# Nanobody replacements against a bacterial mRNA interferase

The nanobody covers a surface of strands and loops on a bacterial mRNA interferase, where hydrophobic side chains lie among charged ones. All structures and binding effects here are computed, not measured.

Target: MNIKRGDIYYADLSPVVGSEQGGVRPVLIIQNDIGNRYSPTVIAAAITSRSTKANLPTHIRLMANESGLAKDSVVLLEQIRTIDKRRLKERMGSLDLGEMGKVDEALSISFGLGVEHNSIT

Starting binder: QVQLVESGGGLAQAGGSLRLSCAASGRISSRYIMAWFRQPPGKEREFVAAGLWSFGSTYYADSVKGRFTISRDNAKNTVYLQMNSLKPEDTAVYYCAASEYGAITDSDDYDYWGQGTQVTVSS

A model of the two together, with the target as the first chain:
Amino acid sequence: MNIKRGDIYYADLSPVVGSEQGGVRPVLIIQNDIGNRYSPTVIAAAITSRSTKANLPTHIRLMANESGLAKDSVVLLEQIRTIDKRRLKERMGSLDLGEMGKVDEALSISFGLGVEHNSIT
Amino acid sequence: QVQLVESGGGLAQAGGSLRLSCAASGRISSRYIMAWFRQPPGKEREFVAAGLWSFGSTYYADSVKGRFTISRDNAKNTVYLQMNSLKPEDTAVYYCAASEYGAITDSDDYDYWGQGTQVTVSS
């Protein structure tokens, strides 16, 4: 299995508790490629096609067919898990560098990283 | 547009078998997810089984693993649910569903639905 950052896979996220995104669903691989190559686990963000989700700054909209997905979708960068590679099923596609740049910005927001403290004047 | 028609429901005794069929019409590609859901009397619709046929993967609810098998006949555009070792708890209306992608176990992610076929399992 040749897993790369920016790949989209179906993954089995069951079981879950509470508000966790579960079931067999698309996920975006956000782990660095050294980890993807050598670790038994990956870090992934859930993807949903449901339009009822709030438009949070941690949500990245993907247009249908842009990344190999058949529907407009949202990457939920607040729904991040470390999962065993055995949970990964089928590779569906991948994001390009531009899209991953937006993902990187959303990840910084989700983890409380960045320059938001620079609000002088 | 996709239309789905279920058949093969009926009455069975506990321990018996039934085979449900779902005939699909319209444009169904190998990338469609095809699934079975069921609605027991007085309960919400629940996931039973699904196939992601482009990769030959199948998924089952824990309650039916080892007893039910989902399969597909590409030539007939038909999906089957072989139900063995039936239990009274399997009594429900069974629905066929299809979508190009989504959360496989979430009924809200399926775009096309059949009208359902009744399965009744007596003790």

Numbering is sequential along each chain. Target residues are labelled as such; all others are the binder's.

## S57H+I104D

Would S57H+I104D leave binding unaffected?

Result: No, predicted binding drops. In CDR2, S57 hydrogen-bonds to target E90; in CDR3, I104 rests against target Y10 and V24. The mutant has no reliable pose, perhaps because aspartate brings charge to a hydrophobic patch.

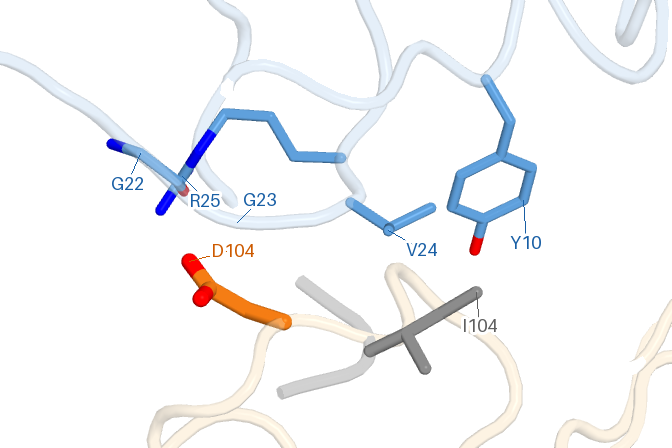
I104D overlaid on the earlier pose near target Y10 and V24, with the old side chain gray, the new orange and target residues blue. In every panel, a dashed line is a polar contact in that particular model; the description keeps to bonds found in a majority of the models.

## S57N+D106L

Would S57N+D106L outcompete the starting design?

Result: No, it is predicted to lose. Leucine cannot keep the salt bridge from D106 in CDR3 to target R50, and asparagine may disturb the bond to target E90. The mutant's placement is uncertain.

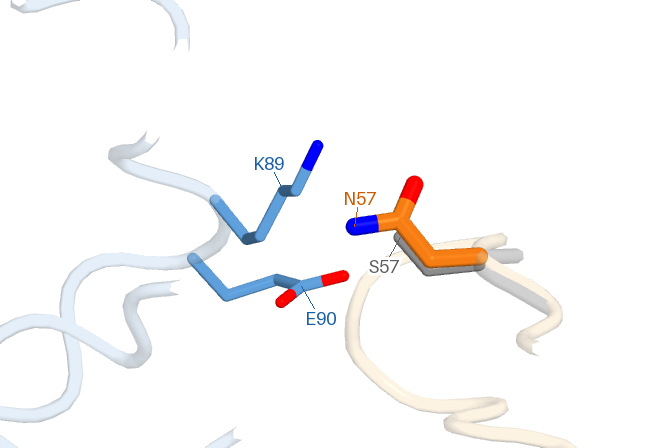
S57N overlaid on the earlier pose near target K89 and E90.

## S99T+G102N

Is S99T+G102N expected to increase affinity?

Result: No, a decrease is expected. In CDR3, S99 hydrogen-bonds to target K71, and the G102 backbone to target Y10. Larger side chains may distort the loop, though no dependable pose shows this.

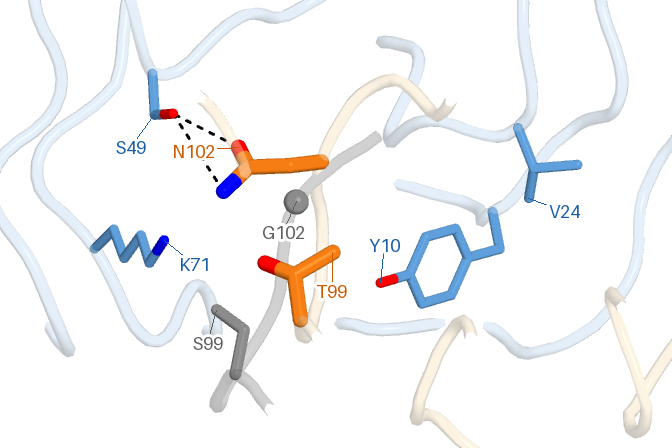
S99T+G102N with target Y10 and K71.

## F55Y+S57Y

How does F55Y+S57Y change binding?

Result: It erodes predicted binding. Both original CDR2 residues meet target E90, F55 by packing and S57 by hydrogen bonding. Tyrosine may be too bulky to substitute for serine, but the new contacts are unresolved.

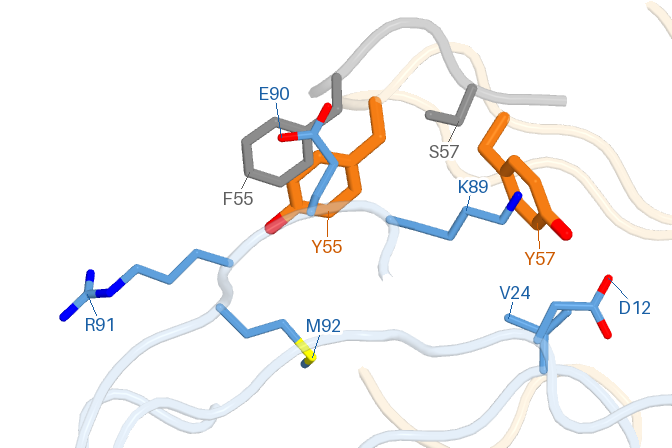
F55Y+S57Y with target K89, E90 and M92.

## F55K+A103L

If you try F55K+A103L, what should you anticipate?

Result: A predicted decline. Lysine removes the ring beside target E90, while leucine enlarges a CDR3 residue lying against target R25. Either could explain why no convincing pose emerges.

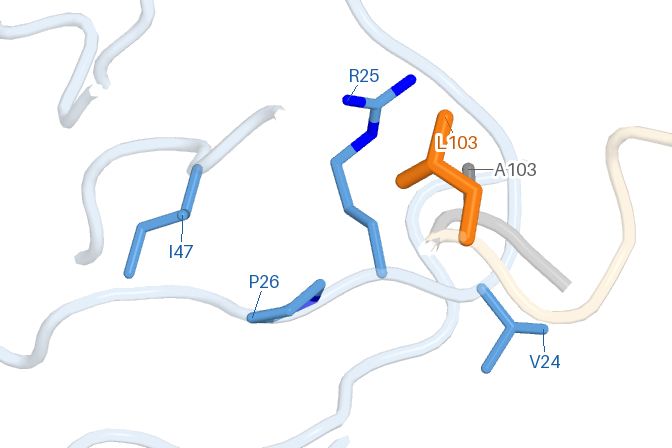
A103L with target R25, P26 and I47.

## S54N+Y101W

Is S54N+Y101W likely to gain or lose affinity?

Result: A gain is predicted, making this the best design so far. In CDR3, W101 keeps tyrosine's packing against target P26, L69, K71 and M92 and its hydrogen bonds to target K71 and S73, while trading target S49 for Y10. Elsewhere, F55 reaches target M92 and T105 engages target V24.

The larger ring plausibly fills this mostly hydrophobic patch better. Position 54 in CDR2 makes no lasting contact before or after, though an indirect contribution remains possible.

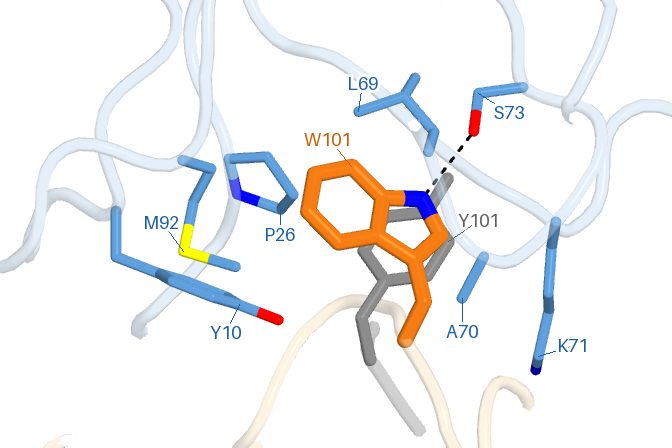
Y101W with target Y10, P26, L69 and M92.

## A103V+D108S

Is it true that A103V+D108S leaves binding unaffected?

Result: No, predicted binding drops sharply. Valine keeps alanine's contact with target R25, but S108 in CDR3 only grazes target R50, which D108 holds through packing and a backbone hydrogen bond. Despite new contacts elsewhere, Y59 and T105 lose hydrogen bonds, suggesting a wider shift.

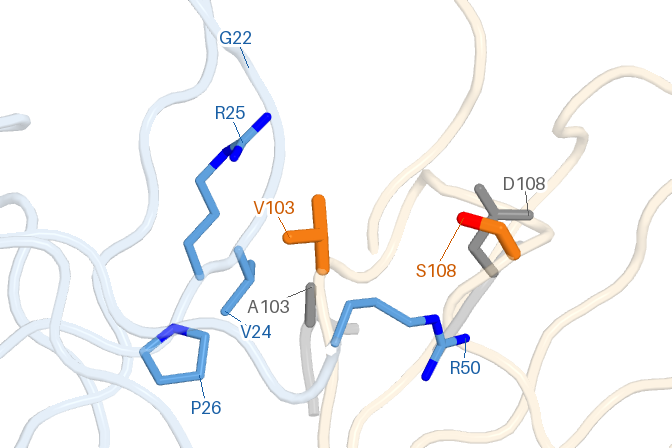
A103V+D108S with target R25 and R50.

## L52R+Y59W

Would L52R+Y59W outcompete the best design so far?

Result: No, it is expected to lose. In CDR2, R52 keeps leucine's contact with target Y10, reaches target M92 and forms a salt bridge with target E90. However, W59 retains only target V24, and positions 57 and 59 both lose hydrogen bonds to target E90. The new bridge may compete with existing bonds.

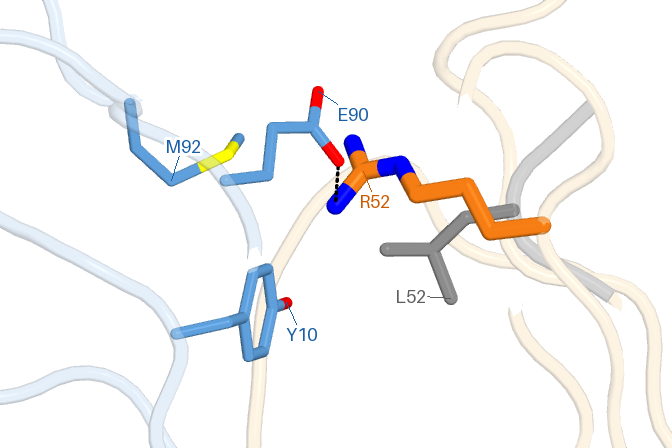
L52R with target Y10, E90 and M92.

## Y59W+D108S

Is Y59W+D108S expected to raise affinity?

Result: Yes, an increase is expected, and both replacements carry forward. W59 packs against target V24 and K89 as tyrosine does, without the hydrogen bond to target E90. S108 hydrogen-bonds to target R50, replacing aspartate's backbone bond and packing. Other contacts disappear, so the contacts do not readily explain the gain. Each replacement also appears in a losing pair, so partners matter.

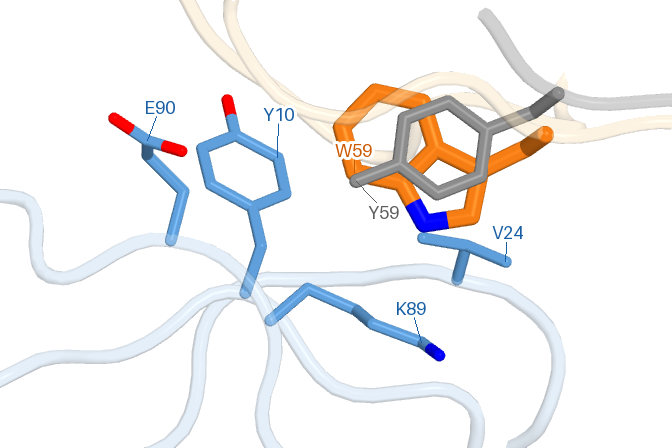
Y59W with target V24, K89 and E90.

## L52P+S108D

What does L52P+S108D do to binding?

Result: It greatly erodes predicted binding. D108 gains a salt bridge to target R50, but D106 loses its own. Proline gives up leucine's contact with target E90 and may reshape CDR2, where W53 and N54 now touch the target.

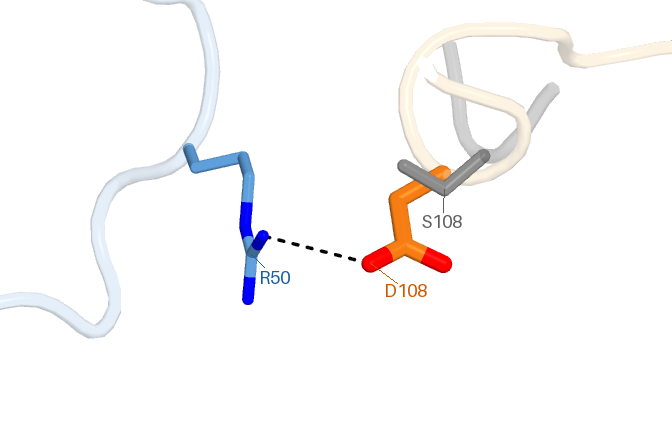
S108D with target R50.

## W59Y+W101R

What outcome would you anticipate from W59Y+W101R?

Result: A steep predicted decline. W59 lies against target V24 and K89, and W101 spans the patch around target P26 and L69. No reliable pose emerges. Since earlier designs accommodate Y59, the charged arginine is the likelier cause.

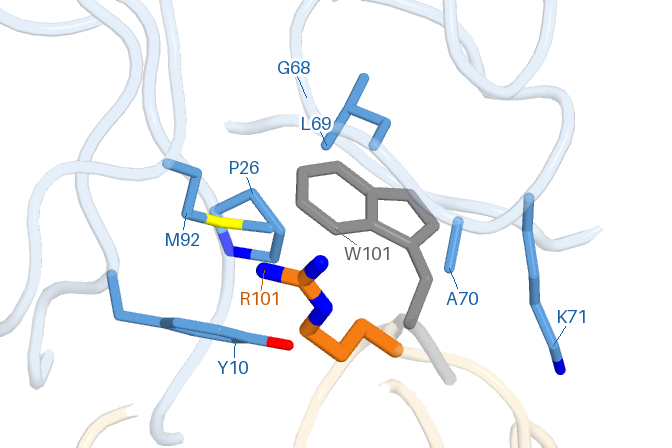
W101R with target Y10, P26, L69 and M92.

## S99V+A103V

Does S99V+A103V stand to gain or lose affinity?

Result: It is predicted to gain, and becomes the best design so far. V99 loses serine's hydrogen bond to target K71 and scarcely meets it, and W101 loses its backbone bond to that lysine. V103 still rests against target R25.

These contacts leave the gain unexplained, although the valines might favor a useful CDR3 shape. A103V and D108S, unfavorable together earlier, now coexist in a different background.

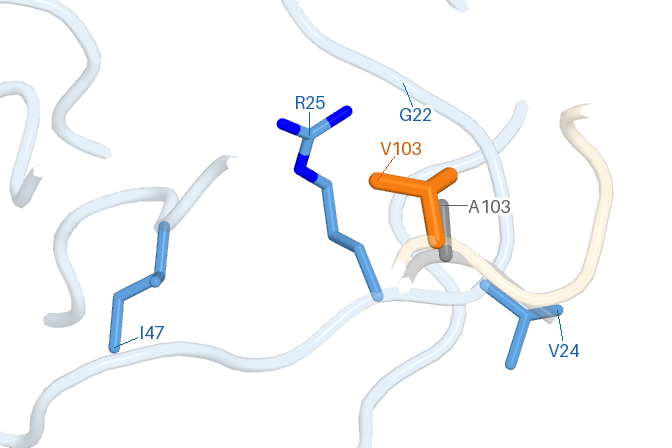
A103V with target V24, R25 and I47.

## V103L+S108F

Would binding be unaffected by V103L+S108F?

Result: No, predicted binding falls sharply. Phenylalanine cannot reproduce serine's hydrogen bond to target R50, and leucine may crowd target R25. As with the earlier L103 mutant, the pose is unresolved.

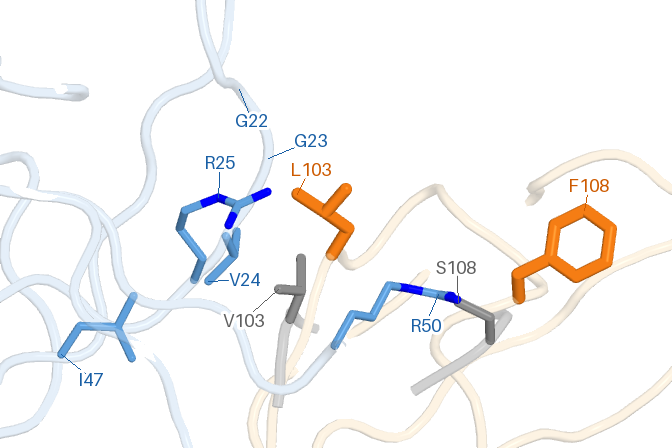
V103L+S108F with target R25, I47 and R50.

## W101M+D109S

Could W101M+D109S outcompete the best design so far?

Result: No, it is predicted to lose by a wide margin. Methionine keeps target P26, L69 and M92 but loses tryptophan's other contacts, including the hydrogen bond to target S73. Also in CDR3, S109 loses aspartate's hydrogen bonds to target S49 and K71. Both smaller side chains seem to leave the surface less well covered.

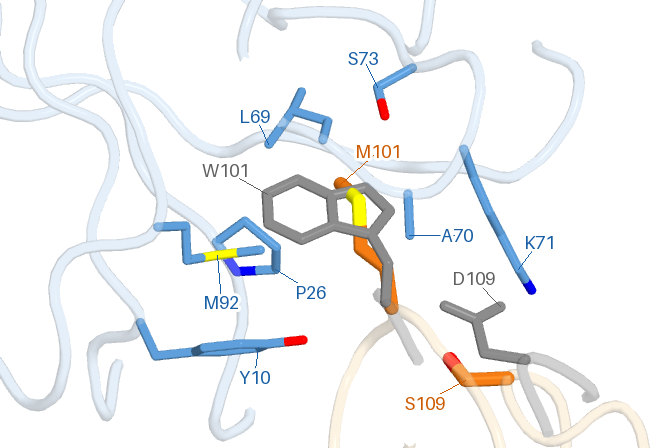
W101M+D109S with target P26, L69, K71 and M92.

## I104R+D109W

Should I104R+D109W increase affinity?

Result: No, a large decrease is expected. I104 packs against target Y10 and V24 and pairs with the latter's backbone, while D109 bonds to target S49 and K71. Charge at the first site and bulk at the second may disrupt both, but the mutant cannot be placed reliably.

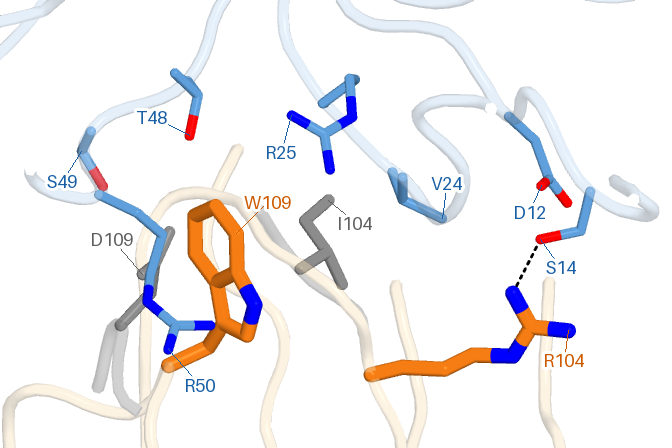
I104R+D109W with target V24, R25, S49 and R50.

## W59Y+W101R, with V99 and V103

How does W59Y+W101R change binding in this background?

Result: It again greatly erodes predicted binding, leaving no dependable pose. Here W101 also reaches target I8. Arginine probably cannot replace that broad ring, especially beside positively charged target K71.

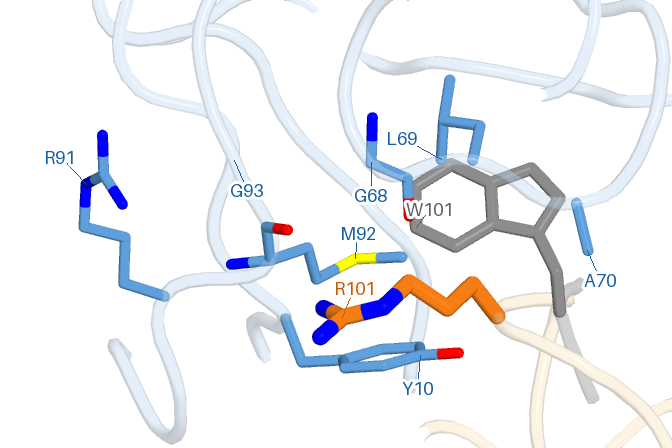
W101R with target Y10, L69 and M92.

## What the target wants from a binder

The best design overall carries S54N+Y59W+S99V+Y101W+A103V+D108S. It is predicted to bind far better than the start, with moderate confidence in its modelled interface.

Final binder: QVQLVESGGGLAQAGGSLRLSCAASGRISSRYIMAWFRQPPGKEREFVAAGLWNFGSTWYADSVKGRFTISRDNAKNTVYLQMNSLKPEDTAVYYCAAVEWGVITDSSDYDYWGQGTQVTVSS

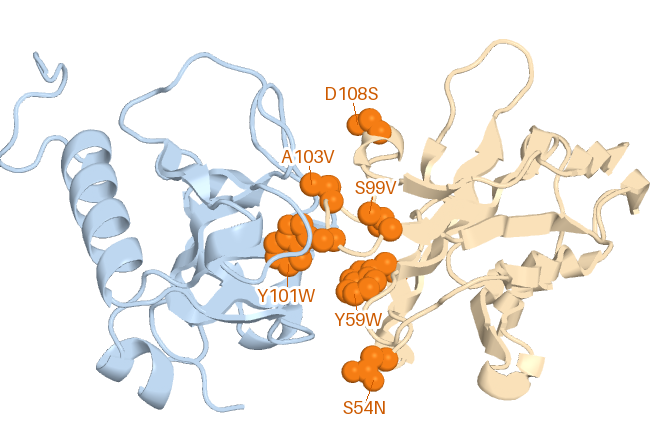
The final complex, with the target pale blue, the binder pale orange and side chains differing from the start as orange spheres.

The predictions favor an interface carried by CDR3. Tryptophan at 101 covers the patch around target Y10, P26, L69 and M92, followed by glycine at 102, a compact side chain at 103 and hydrophobic I104 against target V24. Polar and acidic residues complete the loop's grip: D106 and S108 meet target R50, while D109 and D111 meet target K71. In CDR2, the predictions favor an aromatic residue at 59 against target V24 and K89, with L52, F55 and small, polar S57 around target E90.

They disfavor mutants with charge at 101 or 104, methionine at 101, leucine at 103, arginine or proline at 52, larger residues at 57, or loss of aspartate at 106 or 109. An added salt bridge does not guarantee a gain. Because every replacement comes paired with another, these preferences are inferences that can depend on the surrounding sequence.